Designing a minibinder against a Roadblock/LAMTOR2 domain protein

The target is a Roadblock/LAMTOR2 domain-containing protein from Chloroflexota.

Target sequence: MNMENGHNNMLSDEQRALVTRCLWSLQEADLSIEGLILTHVRGVAMTSTMHHNASTQRLTAVAVAMFLLGEHTSEAWGNGESLEVHVRVQLDPKKPDTMAMRYVSMRPVGPWAILLAVHSGDKLSINLEADLNTAAAYLEAILDNQPPPPLIWQSI

Starting binder: KRRKWKFPEDESDNEEVRKARKEQLKRLQKLLKAYRKLVFHIKDNDISDEENKEEAEKLLKRFLKAFDRYLKAVHRRFKAELKAEEENRRR

Co-folded model of the target and the binder:
Amino acid sequence: MNMENGHNNMLSDEQRALVTRCLWSLQEADLSIEGLILTHVRGVAMTSTMHHNASTQRLTAVAVAMFLLGEHTSEAWGNGESLEVHVRVQLDPKKPDTMAMRYVSMRPVGPWAILLAVHSGDKLSINLEADLNTAAAYLEAILDNQPPPPLIWQSI
Amino acid sequence: KRRKWKFPEDESDNEEVRKARKEQLKRLQKLLKAYRKLVFHIKDNDISDEENKEEAEKLLKRFLKAFDRYLKAVHRRFKAELKAEEENRRR
């Protein structure tokens, strides 16, 4: 039986190491990425590249809620299933500027978790989207105790 | 057929953390139920009809209240986790 253990009661020590390396490897590969959070669907972060504080915890919980609301919306609209939820953020509404824009994306990682990404800019580039999907697949394998695919980043 | 989320039981050794995480999950589930009622009402009914519009407004108010309660539970859960971390450092 694979149980999430007591360090956050979400990941084993080995799983945490692998997940943490994946998130930091991606963040280091793409300078636009400001933060990555792998969060349990109950709204509790499993691991993160962001600061451990109230603001990050609120972001995590809101992101989980928004993703799950999107699932219910998708079900109502066409019996569908949400694949991703995206939020474009203006950090300073008084000074609209691409450098003050953030893009927050959420995507599922198996039936357990959601990968939350915060990056600068006003859009999700093709390379970043591919890299986030690669990360999600890797993380899903780790959480399912399966051999993960290779981490090959398209972002430079 | 549809993705079934797995909400595993919390395994924290700290009782206050376990209770706070359980309460946060409960509030999340209530939030989702309130939203589902709202979105399916809007989908299934002609909301230009006054009676249906009044029901939609009631459901929206309930959803917003449930969201607020969820965020408050998140705050309490984080506080419980910080306290538990401090207690563990002292042992």

All structures and outcomes here come from comparing computed models, not from measurement.

Problem 1. Were the binder to carry R2L, K6A and R77K, how would it fare against the incumbent, the best design so far?

Solution. Likely worse. Binder position 2 loses hydrogen bonds to target N79 and G80, and position 6 loses its backbone pairing with target P111. Binder K77 still bonds to target Q57 but lets go of G43 and V44. The pose shifts, and the starting binder remains the incumbent.

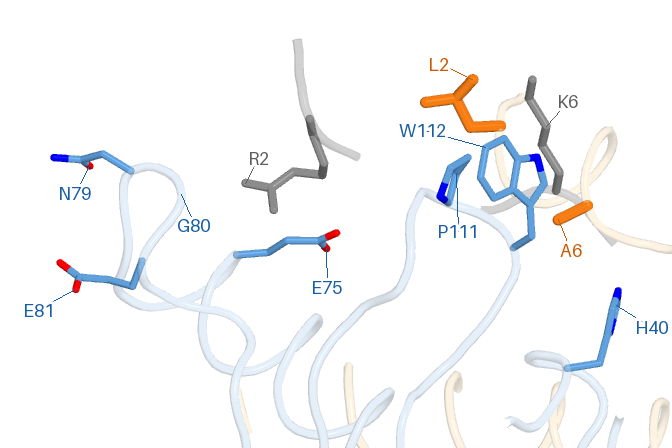
K6A and R2L, with old side chains gray, new ones orange and target residues, including N79, G80, P111 and W112, blue. In every panel, a dashed line is a polar contact in that particular model; the description keeps to bonds found in a majority of the models.

Problem 2. Assess whether L32A, F40I and F63R damage binding.

Solution. They do; predicted binding suffers greatly. The binder's small A32 reaches target H72 but no longer L68. Binder I40 gives up the phenylalanine's contact with target E75 and A76, and binder R63 leaves target L69. Together, the changes probably strip too much nonpolar cover from this target helix.

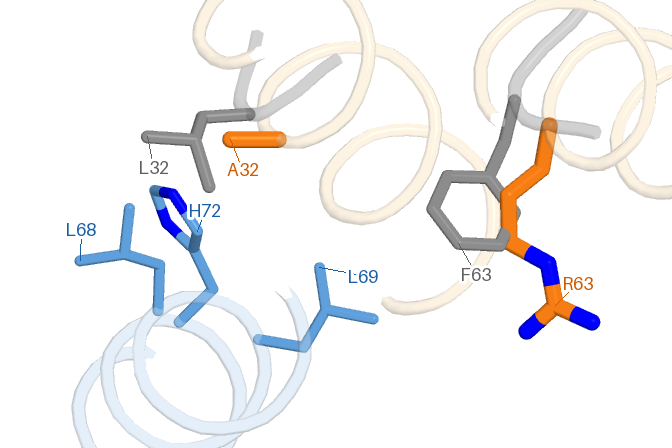
L32A and F63R with target L68, L69 and H72.

Problem 3. Does a design with L31P, F78L and E85R outperform the incumbent?

Solution. No; it is predicted to underperform. Binder position 78 trades target H52, N53 and A54 for R58, while positions 31 and 85 stay peripheral. Proline lacks the backbone NH a helix needs, so P31 may distort the binder's first helix. That would fit nearby binder L28 losing target R42 and L68.

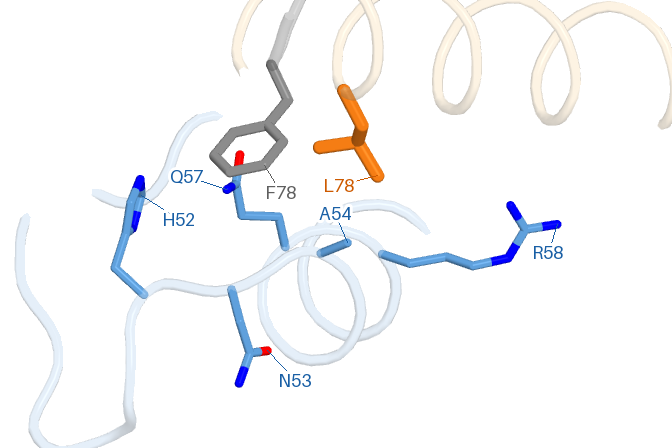
F78L with target H52, N53, A54, Q57 and R58.

Problem 4. Explain what R3Y, L28E and L71Y do to binding.

Solution. They severely impair predicted binding. Binder Y3 cannot keep the arginine's salt bridges to target E71 and E81. Binder E28 retains target L68 but loses R42 and A65, and its charge probably suits this largely nonpolar spot poorly. New contacts from binder Y71 to target R58 and V62 do not compensate.

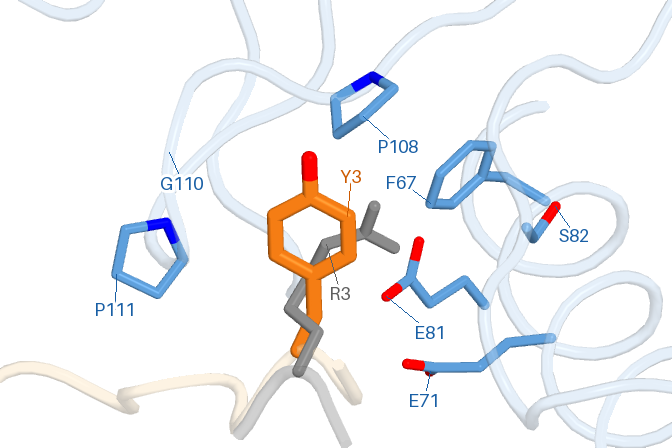
R3Y with target E71, E81, S82 and P108.

Problem 5. How would a binder carrying L28Y, F40Y and K43M fare against the incumbent?

Solution. Likely far worse. The original side chains meet target R42, A65 and L68 (position 28), E75 and A76 (40), and A76 (43). The new design cannot be placed reliably, so contacts offer no explanation. Crowding by the bulkier Y28 is only a guess.

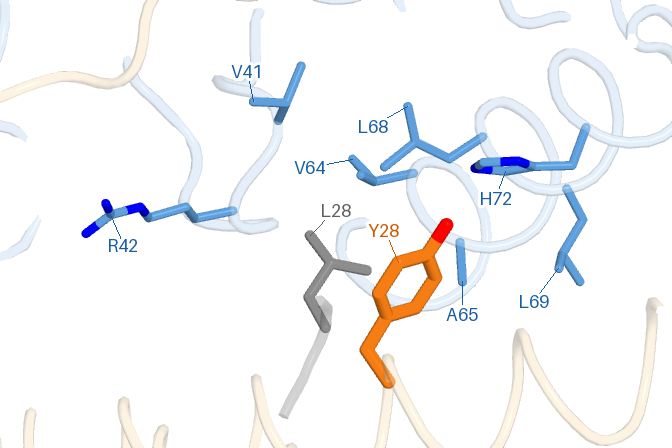
L28Y with target R42, A65 and L68.

Problem 6. Assess whether R3Y, Y35S and F40K harm binding.

Solution. They do; modelled binding suffers. Binder S35 hydrogen-bonds to target H72 but loses the tyrosine's contact with L69 and bond to T73. Binder K40 abandons target E75 and A76. The binder's N-terminal loop appears to slide: Y3 drops the arginine's salt bridges and takes the site around target V41, F67 and L68 that binder W5 occupies in the incumbent.

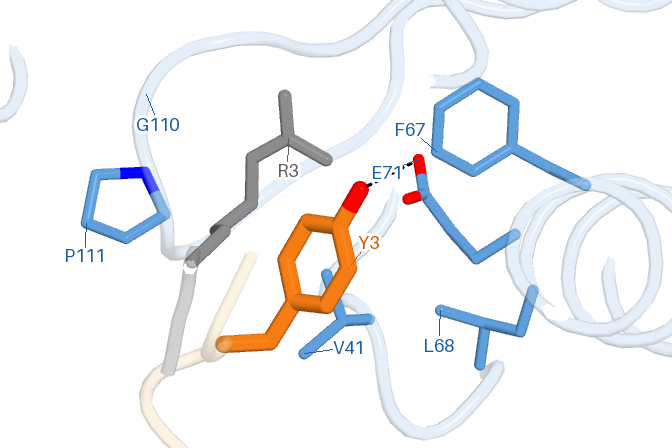
R3Y with target V41, F67, L68 and E71, the old binder overlaid on the new pose.

Problem 7. Is it fair to say that P8Y, R21Q and F78Y beat the incumbent?

Solution. No; predicted performance is on par. Binder Y8 keeps the backbone bond to target R42 and adds contact with W112. Binder Y78 keeps the phenylalanine's partners and bonds to the backbone of target A54, while Q21 gives up only glancing contacts. The added hydrogen bonds may merely replace bonds to water, and the incumbent stays.

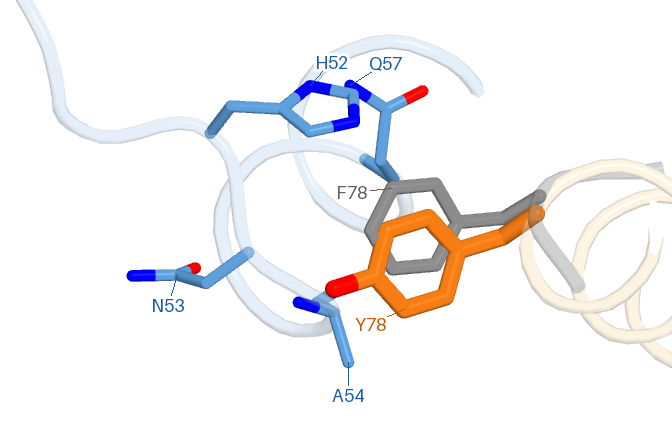
F78Y with target H52, N53, A54 and Q57.

Problem 8. Explain how R2P, E11P and H75D affect binding.

Solution. They enhance predicted binding. Binder position 75, previously without a stable partner, now forms a salt bridge with target R58. Binder P11 settles against target N9 and M10. Binder P2 rests on target E75 and G80 without the arginine's hydrogen bonds, though binder K1 now pairs with the backbone of target N79. Charge pairing and a stiffer loop may both help. This design becomes the incumbent.

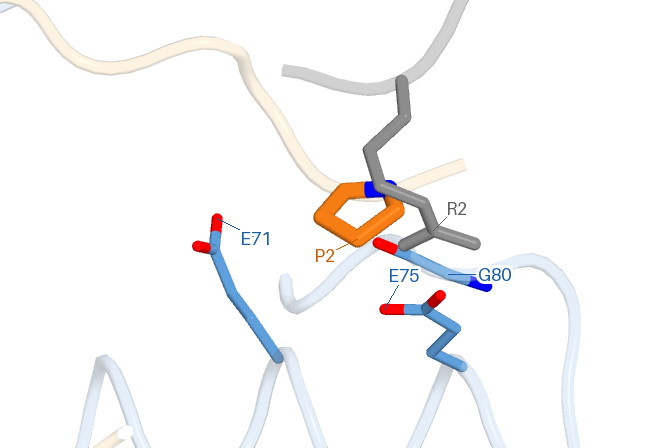
R2P with target E71, E75 and G80, the old binder overlaid on the new pose.

Problem 9. Were the binder to gain K1G, D13K and E51K, how would it compare?

Solution. Likely on par, so the incumbent stays. Binder positions 13 and 51 have no lasting target contact with either charge. Binder G1 loses the backbone bond to target N79, which suggests that bond is dispensable.

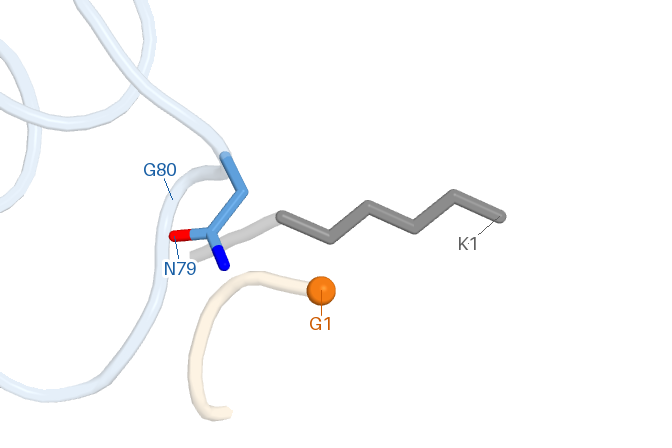
K1G with target N79 and G80.

Problem 10. Assess whether W5I, Y70F and F78I weaken binding.

Solution. They don't; predicted binding is stable, and the incumbent stands. The pose shifts, and binder I5 keeps only target W112 from the tryptophan's broad site, which includes V41, F67, L68 and E71. Binder F70 loses its hydrogen bond to target A61 but lies against A61 and A65. Binder I78 exchanges target H52 and N53 for R58. The contacts do not explain why these losses are tolerated.

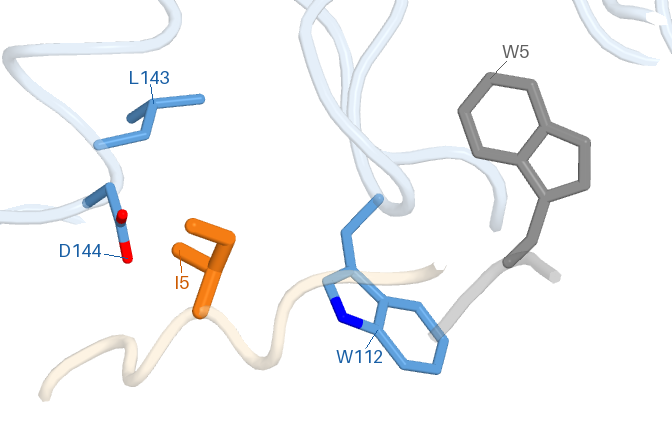
W5I with target W112, L143 and D144, the old binder overlaid on the new pose.

Problem 11. Does the design with W5I, K43A and F78I outperform the incumbent?

Solution. No; the prediction puts them level, and the incumbent stays. Binder I5 now has no consistent partner, and I78 again meets target A54, Q57 and R58. Binder A43 keeps target A76 but loses W77. A new salt bridge from binder D10 to target R42 may offset some of this.

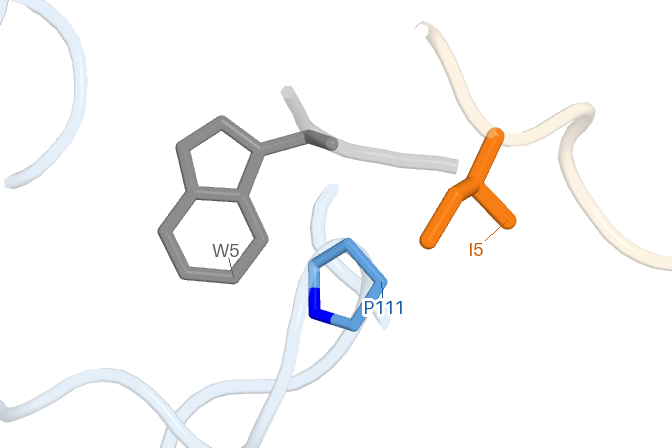
W5I with target P111, the old binder overlaid on the new pose.

Problem 12. Explain what D13T, L28E and V39M do to binding.

Solution. They sharply impair predicted binding. Binder E28 again loses target R42 and A65. Binder M39 only grazes target A76, where valine fits against A76 and W77, and T13 merely brushes target N5. Both designs containing L28E fall steeply, making it the leading suspect, though it is never tested alone.

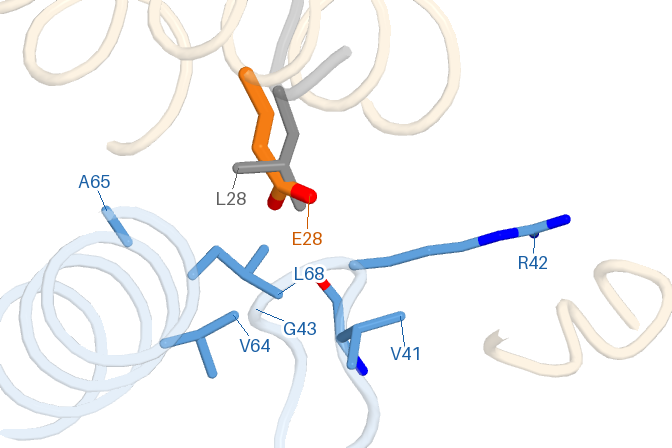
L28E with target R42, A65 and L68.

Problem 13. How would a binder with W5I, D10I and F78I fare against the incumbent?

Solution. Likely about the same, so nothing is carried forward. Binder I5 holds only target V41 and L68, and I78 sits as in the earlier F78I designs. Binder I10 lies against target M10, H40, R42 and V44, far more contact than the aspartate makes. The loop seems able to rearrange without net gain.

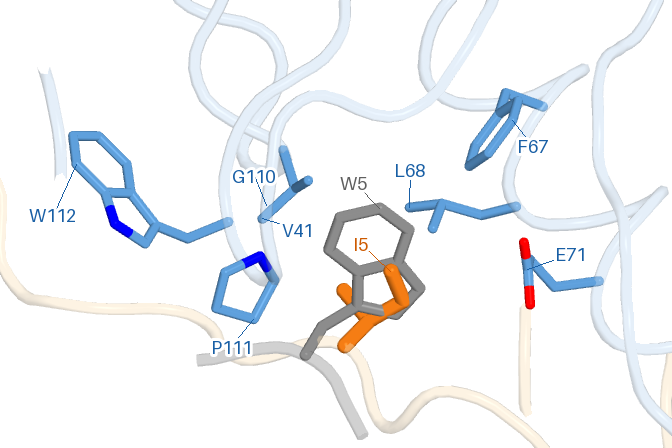
W5I with target V41, F67, L68 and E71.

Problem 14. Assess whether W5V, F78I and L82F damage binding.

Solution. They don't; predicted binding improves. Binder V5 retains only target V41, while binder R3 regains its salt bridge to target E71. Binder I78 meets target A54, Q57 and R58. Where leucine only skims target H52, binder F82 covers H52, N53 and A54, including the surface that F78I vacates. Since designs pairing W5I with F78I only tie, F82 plausibly contributes, but valine at position 5 is also new. This design becomes the incumbent.

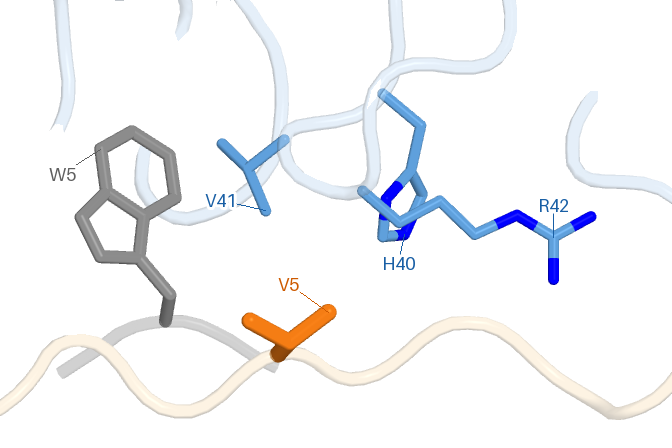
W5V with target H40, V41 and R42, the old binder overlaid on the new pose.

Problem 15. Is it fair to say that D10V, D13L and E81D beat the incumbent?

Solution. No; modelled performance is on par, and the incumbent stays. Binder position 10 swaps a faint contact with target H7 for one with M10, and binder L13 picks up target E4. The shorter binder D81 loses marginal contacts with target V44 and Q57. These positions appear too peripheral to matter much.

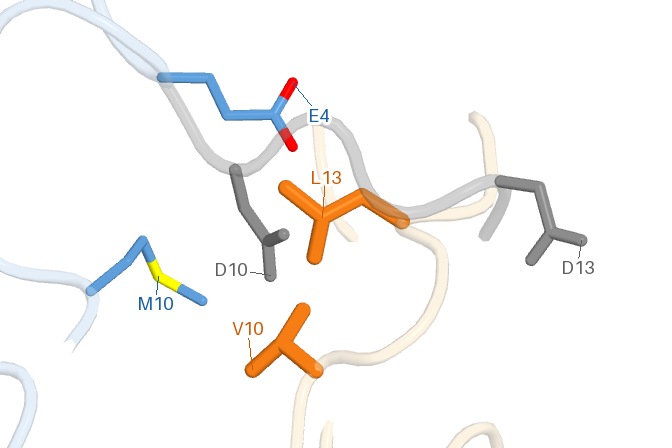
D10V and D13L with target E4 and M10.

The best design overall is that of Problem 14, carrying R2P, W5V, E11P, H75D, F78I and L82F. It is predicted to bind far better than the starting binder, with a confidently modelled interface.

Final binder: KPRKVKFPEDPSDNEEVRKARKEQLKRLQKLLKAYRKLVFHIKDNDISDEENKEEAEKLLKRFLKAFDRYLKAVDRRIKAEFKAEEENRRR

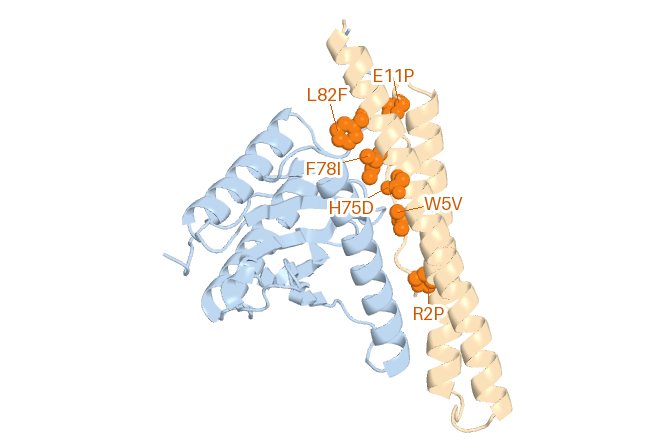
The final complex, with the target pale blue, the binder pale orange and side chains that differ from the start as orange spheres.

The predictions favor keeping the binder's largely nonpolar face against the target helix from A61 to W77. That means leucines at binder 28 and 32 for target A65 and L68, valine at 39 for A76 and W77, and aromatic rings at 35, 40, 63 and 70. Retained polar links join binder Y35 to target T73, binder R36 to target E75, and binder R77 to target G43 and Q57.

Along the binder's second helix, they favor aspartate at 75 opposite target R58, and isoleucine at 78 with phenylalanine at 82 over target H52 to R58. The N-terminal loop is more forgiving, accepting prolines at 2 and 11 and a smaller side chain at 5, though both designs replacing R3 fare worse.

They disfavor glutamate or tyrosine at binder 28, smaller side chains at 32 and 35, replacement of F40, charge at 63 and proline at helical position 31. Every change is tested alongside others, so these preferences remain inferences.